A helical valine near the target's N terminus sat in the thick of this site, touched by both CDR1 and CDR3 of the starting nanobody. The target was an Acinetobacter antitoxin Xre/MbcA/ParS-like toxin-binding domain-containing protein. Every structure and effect on binding here was a computational call, not a measurement.

Target: MNNETDISKSQVLAIAIFNLAEQLQLQEFELALVLDLSKAELSSIINQKELEPDTTAGKRAITLINIYQALFSLTGGDLSWMRQFINSPNKLLDEQTPRSLIQTEHGLSAVLRLLGRLQPH

Starting nanobody: EVQLVESGGGLVQPGGSLTLSCAASGFTIDRYLMAWYRQAPGKKRELVAGVYFNRPLYYMDSVKGRFTISRDNAKNSVYLQMNSLRAEDTAVYYCAAYDLPSINNQYWGQGTLVTVSS

A model of the two together, with the target as the first chain:
Amino acid sequence: MNNETDISKSQVLAIAIFNLAEQLQLQEFELALVLDLSKAELSSIINQKELEPDTTAGKRAITLINIYQALFSLTGGDLSWMRQFINSPNKLLDEQTPRSLIQTEHGLSAVLRLLGRLQPH
Amino acid sequence: EVQLVESGGGLVQPGGSLTLSCAASGFTIDRYLMAWYRQAPGKKRELVAGVYFNRPLYYMDSVKGRFTISRDNAKNSVYLQMNSLRAEDTAVYYCAAYDLPSINNQYWGQGTLVTVSS
């Protein structure tokens, strides 16, 4: 695999995660927590438009993308309903919001698992 | 077998328009990030535009307002409408597909040549 193919994965991951954060109305400091990055590290990725998939931040970004895809499927892509889901306390998450949970690795996994079980069959 | 096949390239005058098409087979594009890249001779391949689901995510600065990416899931195809073409848009244009949840599953077309010349 050549370097251009590897860079292309990093580019598309970056543009996807920044756009998805905007759609879900995550503030920049919240996205930094989701990705386990400092403010400076996130700023660097924003400027370079490259996020390496095989890093902690890359893997957490992929998980958020999976959450987005599951939400999109569940809601038919209705941004208002998707935003309401992430902002609402949920009994199956011990009355926590997906928005707060995605800021930790365990919480990201928990939200993804919940959404997977909610998908239509 | 997975394939992405680009078409619509050709010779066009500055200021002209072309529509590039990318037809996918062997998979459905609906959940893929679909992208157009271009590569001019002697230059690195660059990301031109991307769309995820039915929302454009990205346009490079030099093409904003001139190029439009779109997709038609029923035809399993993605398009790049190129207007107000300039000499610097001359390149081979490649269609790419990314299964973002896996990130390791990506496909590329073989490219279509766009030449913008007087």

Numbering is sequential along each chain, not Kabat or IMGT. Residues belong to the binder unless labelled as the target's, and the parent sequence means the best design so far.

## Mutant 1

Valine in place of Tyr58 (CDR2) and phenylalanine in place of Tyr98 (CDR3) made predicted binding weaker. Valine kept target Ile15 but no longer reached target Lys49. Phenylalanine, lacking the hydroxyl, lost a hydrogen bond to target Ser8, as well as contact with target Lys9.

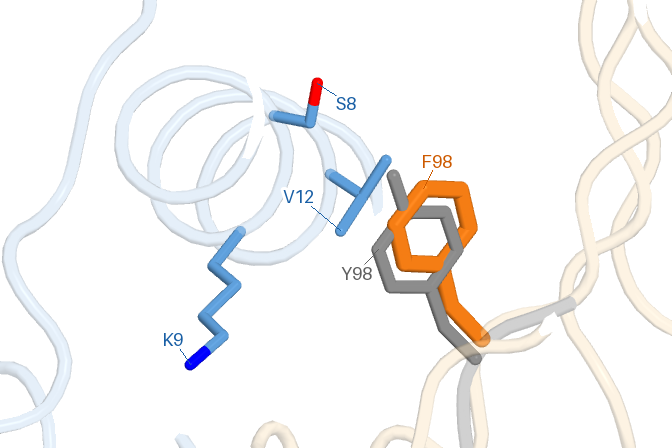
Phenylalanine (orange) in place of Tyr98 (gray), with target Ser8, Lys9 and Val12 (blue). Only one of the repeated predictions is pictured each time, with dashes for its possible hydrogen bonds; the description keeps to bonds found in a majority of the models.

## Mutant 2

With glutamine in place of Leu33 (CDR1), plus leucine and arginine in place of Ile103 and Gln106 (CDR3), the nanobody was modelled as a far inferior binder. Leu103 and Arg106 found new partners, but polar Gln33 only grazed target Val12, possibly uncovering a hydrophobic spot. Leu100 also left target Ile65.

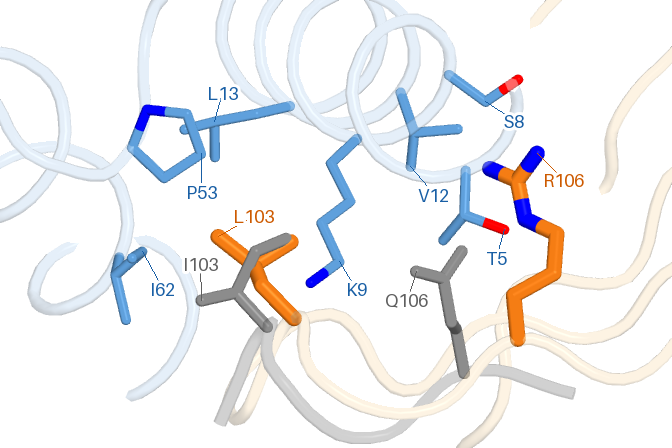
Leu103 and Arg106 replacing isoleucine and glutamine, near target Ser8, Leu13 and Pro53.

## Mutant 3

Given threonine, arginine and glutamine in place of Phe53, Leu57 and Asn104, predicted affinity sank far below the parent sequence's. In CDR2, Phe53 had rested against target Tyr68, Gln69 and Phe72, and Leu57 against target Ala16 and Asn19. Polar replacements may have undone that packing, but no reliable bound structure emerged.

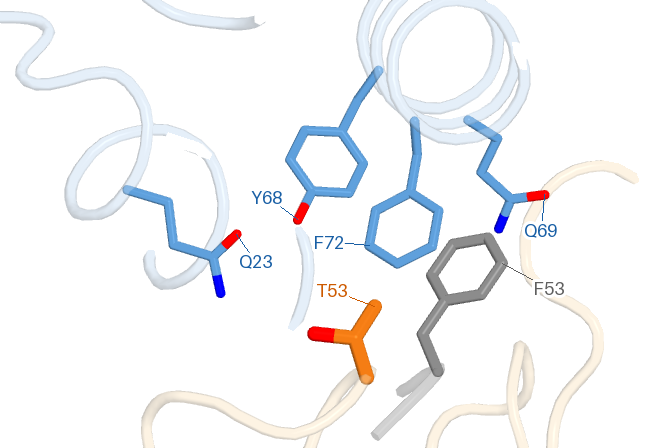
Threonine in place of Phe53, near target Tyr68, Gln69 and Phe72.

## Mutant 4

When the binder took on aspartate, isoleucine and leucine in place of Asn54, Leu57 and Ile103, its predicted engagement was enhanced. Asp54 settled against target Phe72, Ile57 added target Ile15 and a backbone hydrogen bond to target Asn19, and Leu103 added target Lys9 and Leu13. The rebranched side chains perhaps fitted this helix better. This became the parent sequence.

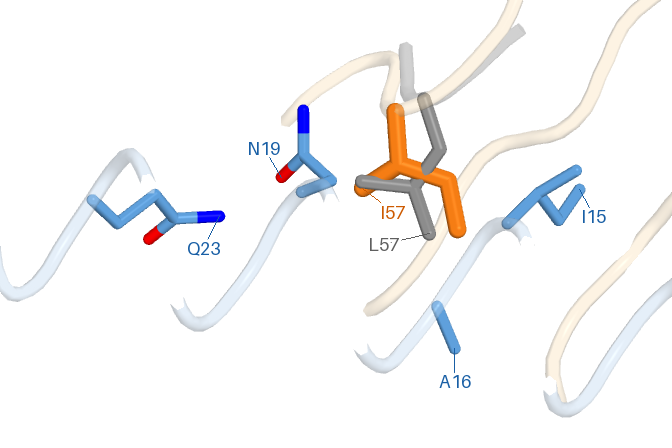
Isoleucine in place of Leu57, near target Ile15, Ala16 and Asn19.

## Mutant 5

Leucines in place of Phe53 and Pro101 made computed binding stronger. Leu53 kept target Tyr68 and Phe72 while releasing target Gln69. In CDR3, Leu101 traded a backbone hydrogen bond to target Asn66 and contact with target Gln69 for packing against target Ile65 and Asn66, plausibly burying more hydrophobic surface. Both edits were kept.

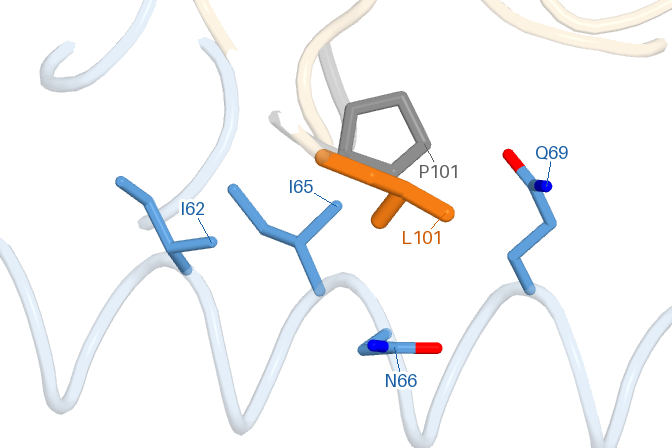
Leucine in place of Pro101, near target Ile65 and Asn66.

## Mutant 6

With tyrosine, phenylalanine and asparagine in place of Arg31, Tyr98 and Ser102, the nanobody was predicted to be a superior binder. Tyr31 (CDR1) kept target Gln69, Asn102 made no lasting contact, and Phe98 lost the hydrogen bond to target Ser8. Gains elsewhere may have compensated: framework Tyr37 hydrogen-bonded to target Gln11, and Leu100 reached target Val12. All three edits carried forward.

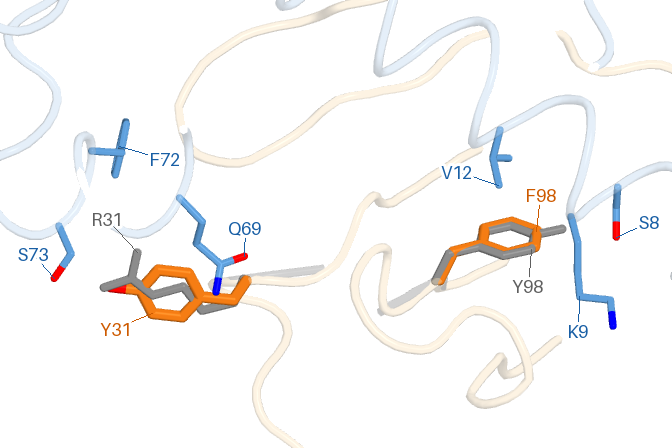
Phe98 and Tyr31 replacing tyrosine and arginine, near target Ser8, Val12 and Gln69.

## Mutant 7

Given asparagine in place of Asp99 and aspartate in place of Asn104, expected affinity stayed about level. Position 99 had no steady partner either way. Asp104 turned a hydrogen bond with target Lys9 into a salt bridge, without evident benefit, so the parent sequence stood.

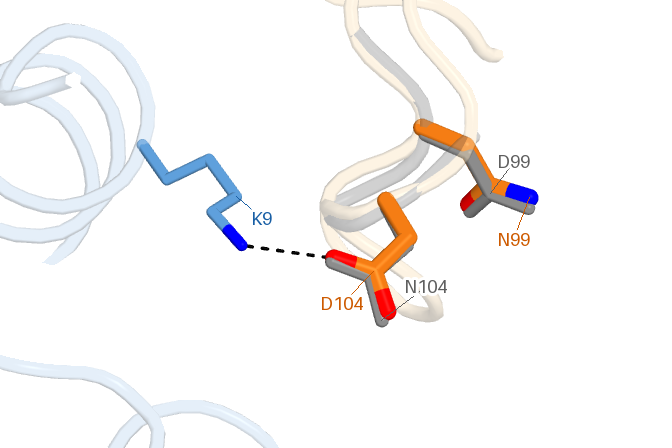
Asp104 and Asn99 replacing asparagine and aspartate, with target Lys9.

## Mutant 8

When the binder took on leucine, proline and asparagine in place of Tyr52, Asp54 and Ile57, its predicted engagement was severely impaired. These CDR2 residues had covered target Ile15, Leu20, Ile65 and Phe72, among others. The complex could not be modelled confidently, so lost packing or a proline-distorted loop remained guesses.

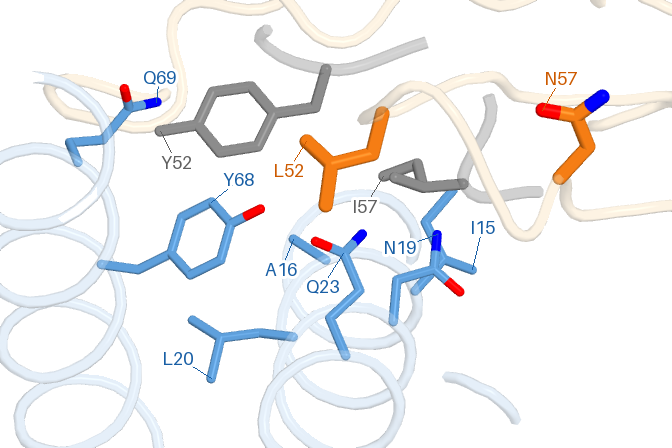
Asn57 and Leu52 replacing isoleucine and tyrosine, near target Asn19, Leu20 and Gln69.

## Mutant 9

Arginine in place of Asn105 and serine in place of Gln106 left modelled binding about the same. Position 105 made no stable contact and 106 only brushed the target, before and after, suggesting a tolerant stretch of CDR3. Neither edit was kept.

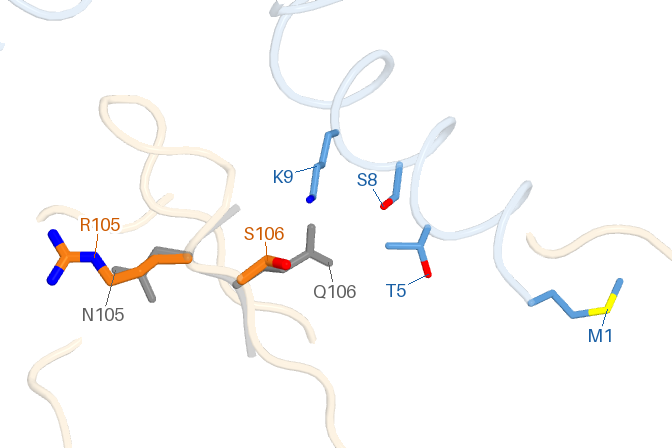
Ser106 and Arg105 replacing glutamine and asparagine, with target Thr5, Ser8 and Lys9.

## Mutant 10

With valine, methionine and histidine in place of Leu53, Tyr58 and Leu101, the nanobody was computed to be a much poorer binder. These positions lost target Tyr68, Lys49 and Ile65, respectively. His101 hydrogen-bonded to target Asn66 and Gln69, which apparently could not offset the missing packing.

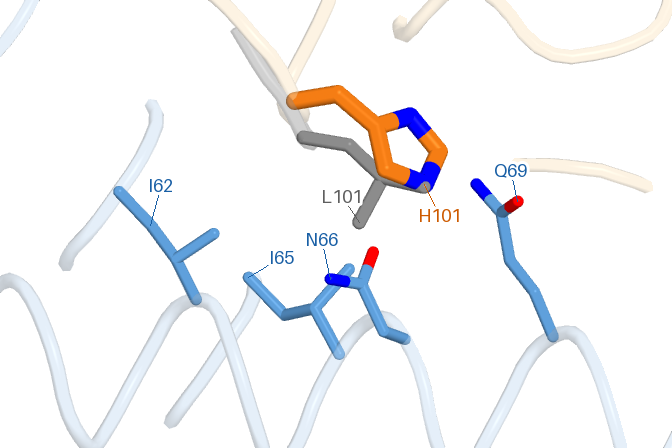
Histidine in place of Leu101, near target Ile65, Asn66 and Gln69.

## Mutant 11

Given phenylalanine, leucine and proline in place of Leu53, Ile57 and Leu100, predicted affinity fell far below the parent sequence's. The first two restored starting residues and kept their packing, though Leu57 lacked the backbone hydrogen bond to target Asn19. Pro100 lost target Val12 and Ala16, making it a likely, though unproven, contributor.

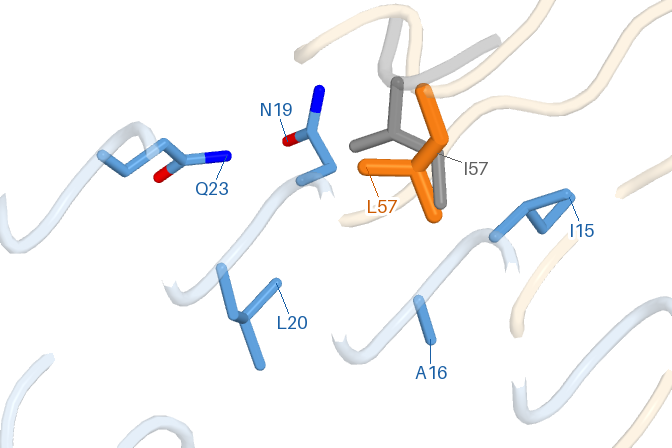
Leucine in place of Ile57, near target Ile15, Ala16 and Asn19.

## Mutant 12

When the binder took on isoleucine, glutamate and lysine in place of Tyr52, Tyr58 and Leu101, its modelled engagement was greatly impaired. Ile52 let go of target Leu20, Ile65 and Gln69, and charged Lys101 also left target Ile65. Glu58's salt bridge with target Lys49 seemingly could not repay those losses.

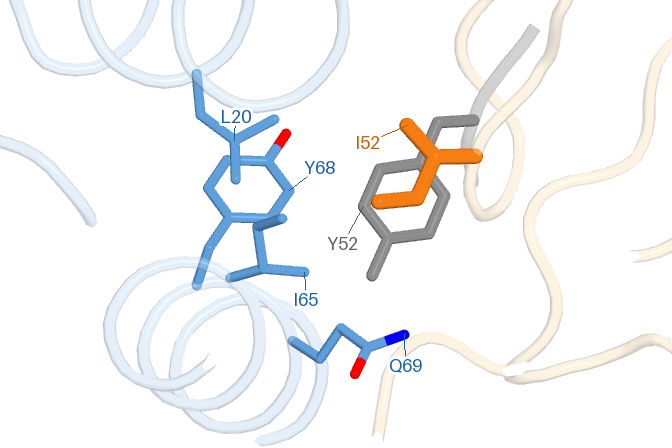
Isoleucine in place of Tyr52, near target Leu20, Ile65 and Gln69.

## Mutant 13

Isoleucine, valine and tyrosine in place of Leu53, Tyr58 and Phe98 made predicted binding weaker. Ile53 held the same partners, and Tyr98 regained its hydrogen bond to target Ser8. However, Val58 lost target Lys49 and framework Leu47 lost target Ile15, suggesting that patch had loosened.

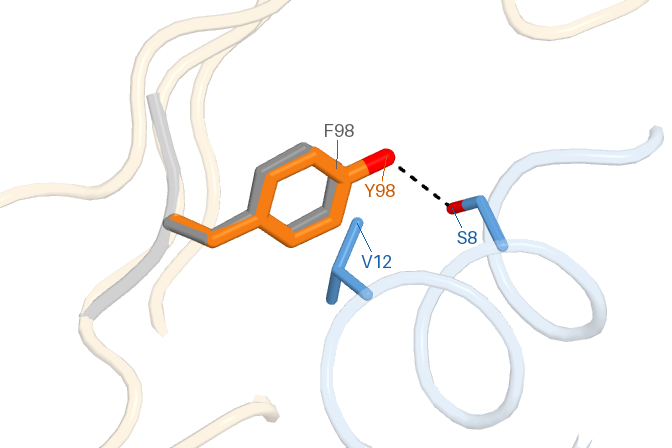
Tyrosine in place of Phe98, near target Ser8 and Val12.

## Mutant 14

With arginine in place of Tyr58 and tyrosine in place of Phe98, the nanobody was modelled as an inferior binder. Arg58 lost target Lys49, perhaps through like-charge repulsion or simply the missing ring. Tyr98 again hydrogen-bonded to target Ser8, while Tyr37 lost its bond to target Gln11.

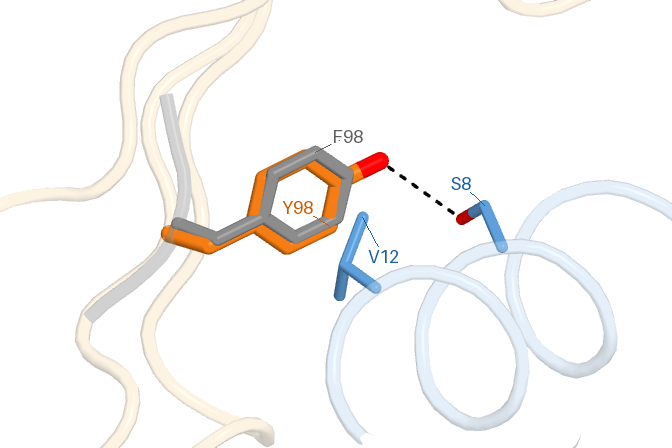
Tyrosine in place of Phe98, beside target Ser8 and Val12.

## Mutant 15

Given serine, isoleucine and tyrosine in place of Arg55, Tyr58 and Phe98, expected affinity dropped far below the parent sequence's. Position 55 was marginal before and after, Ile58 missed target Lys49, and Tyr98 gained no hydrogen bond. Unedited Tyr52 slipped off target Leu20 and Ile65, possibly deepening the fall.

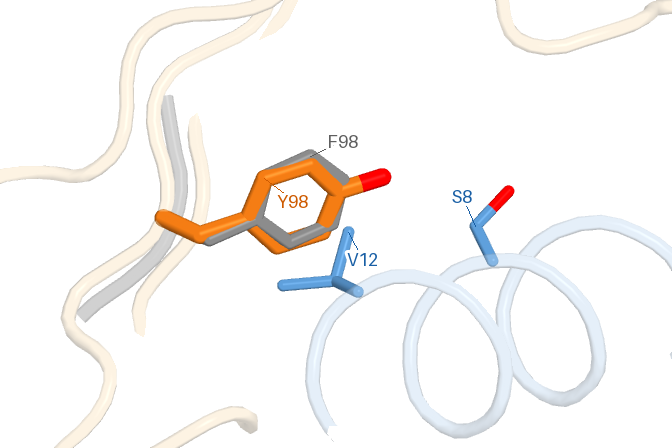
Tyrosine in place of Phe98, with target Ser8 and Val12.

## Mutant 16

When the binder took on histidine, glutamate and phenylalanine in place of Tyr52, Asp54 and Tyr58, its predicted engagement was roughly preserved. His52 shifted onto target Tyr68 but kept the hydrogen bond to target Gln69, and Glu54 still met target Phe72. Phe58 retained target Ile15 and Lys49, suggesting the ring mattered more than the hydroxyl. The parent sequence stood.

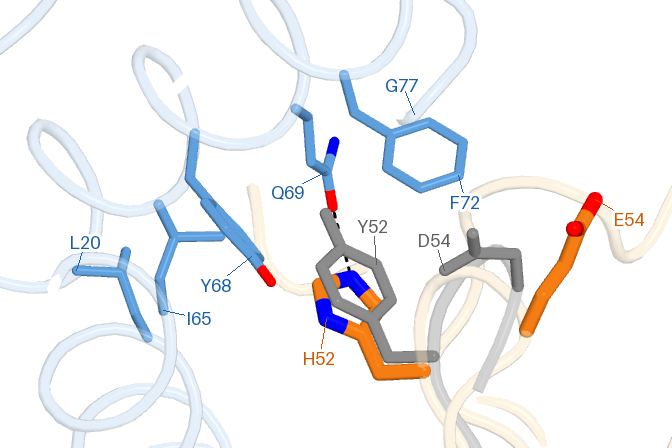
His52 and Glu54 replacing tyrosine and aspartate, near target Tyr68, Gln69 and Phe72.

## Mutant 17

Arginine, proline and threonine in place of Tyr31, Leu101 and Gln106 made computed binding weaker. Arg31 added a hydrogen bond to target Gln69, and Thr106 stayed peripheral. Pro101 only skimmed target Ile65 and Asn66, again suggesting that leucine's reach was useful.

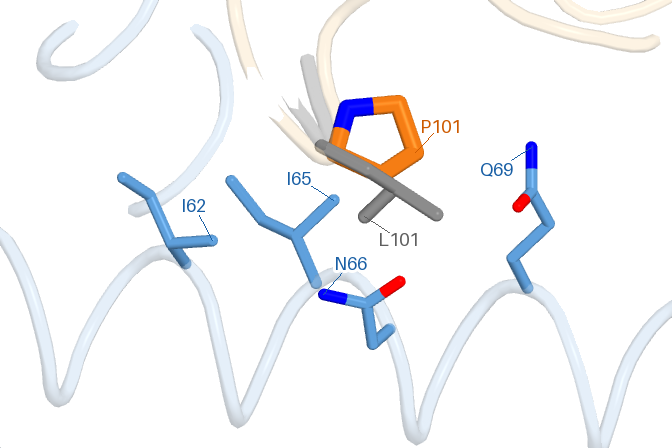
Proline in place of Leu101, near target Ile65 and Asn66.

## What the predictions favored

Mutant 6 was the best design, with a confidently modelled interface and far better predicted binding than the start. It carried Tyr31, Leu53, Asp54, Ile57, Phe98, Leu101, Asn102 and Leu103.

Final nanobody: EVQLVESGGGLVQPGGSLTLSCAASGFTIDYYLMAWYRQAPGKKRELVAGVYLDRPIYYMDSVKGRFTISRDNAKNSVYLQMNSLRAEDTAVYYCAAFDLLNLNNQYWGQGTLVTVSS

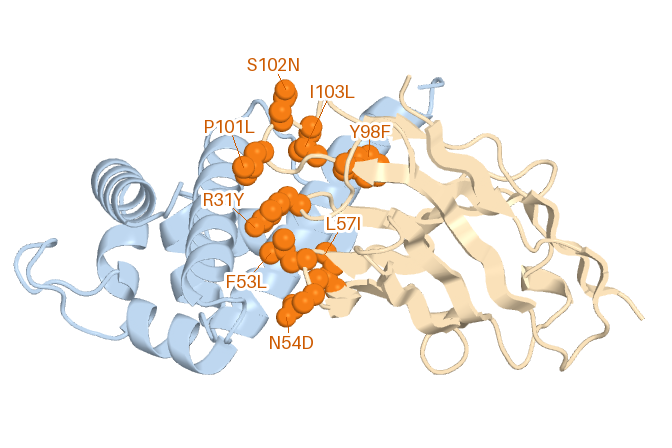
The final complex, with the target pale blue, the binder pale orange and side chains differing from the start as orange spheres.

Edits always came in groups, so each positional preference is an inference. The predictions favored hydrophobic coverage of the target's helices. In CDR2, that meant an aromatic able to hydrogen-bond to target Gln69 at 52, leucine at 53 against target Tyr68 and Phe72, isoleucine at 57 over target Ile15 and Ala16, and an aromatic at 58 spanning target Ile15 and Lys49. In CDR3, it meant Phe98 on target Val12, which Leu33 also covered, Leu100 and Leu101 around target Ile65, and Leu103 against target Leu13 and Pro53.

Positions 99 and 104 to 106 tolerated some polar swaps. The predictions argued against non-aromatic residues at 52 or 58, proline at 100 or 101, polar residues at 33, 53, 57 or 101, and giving up packing to gain a hydrogen bond or salt bridge.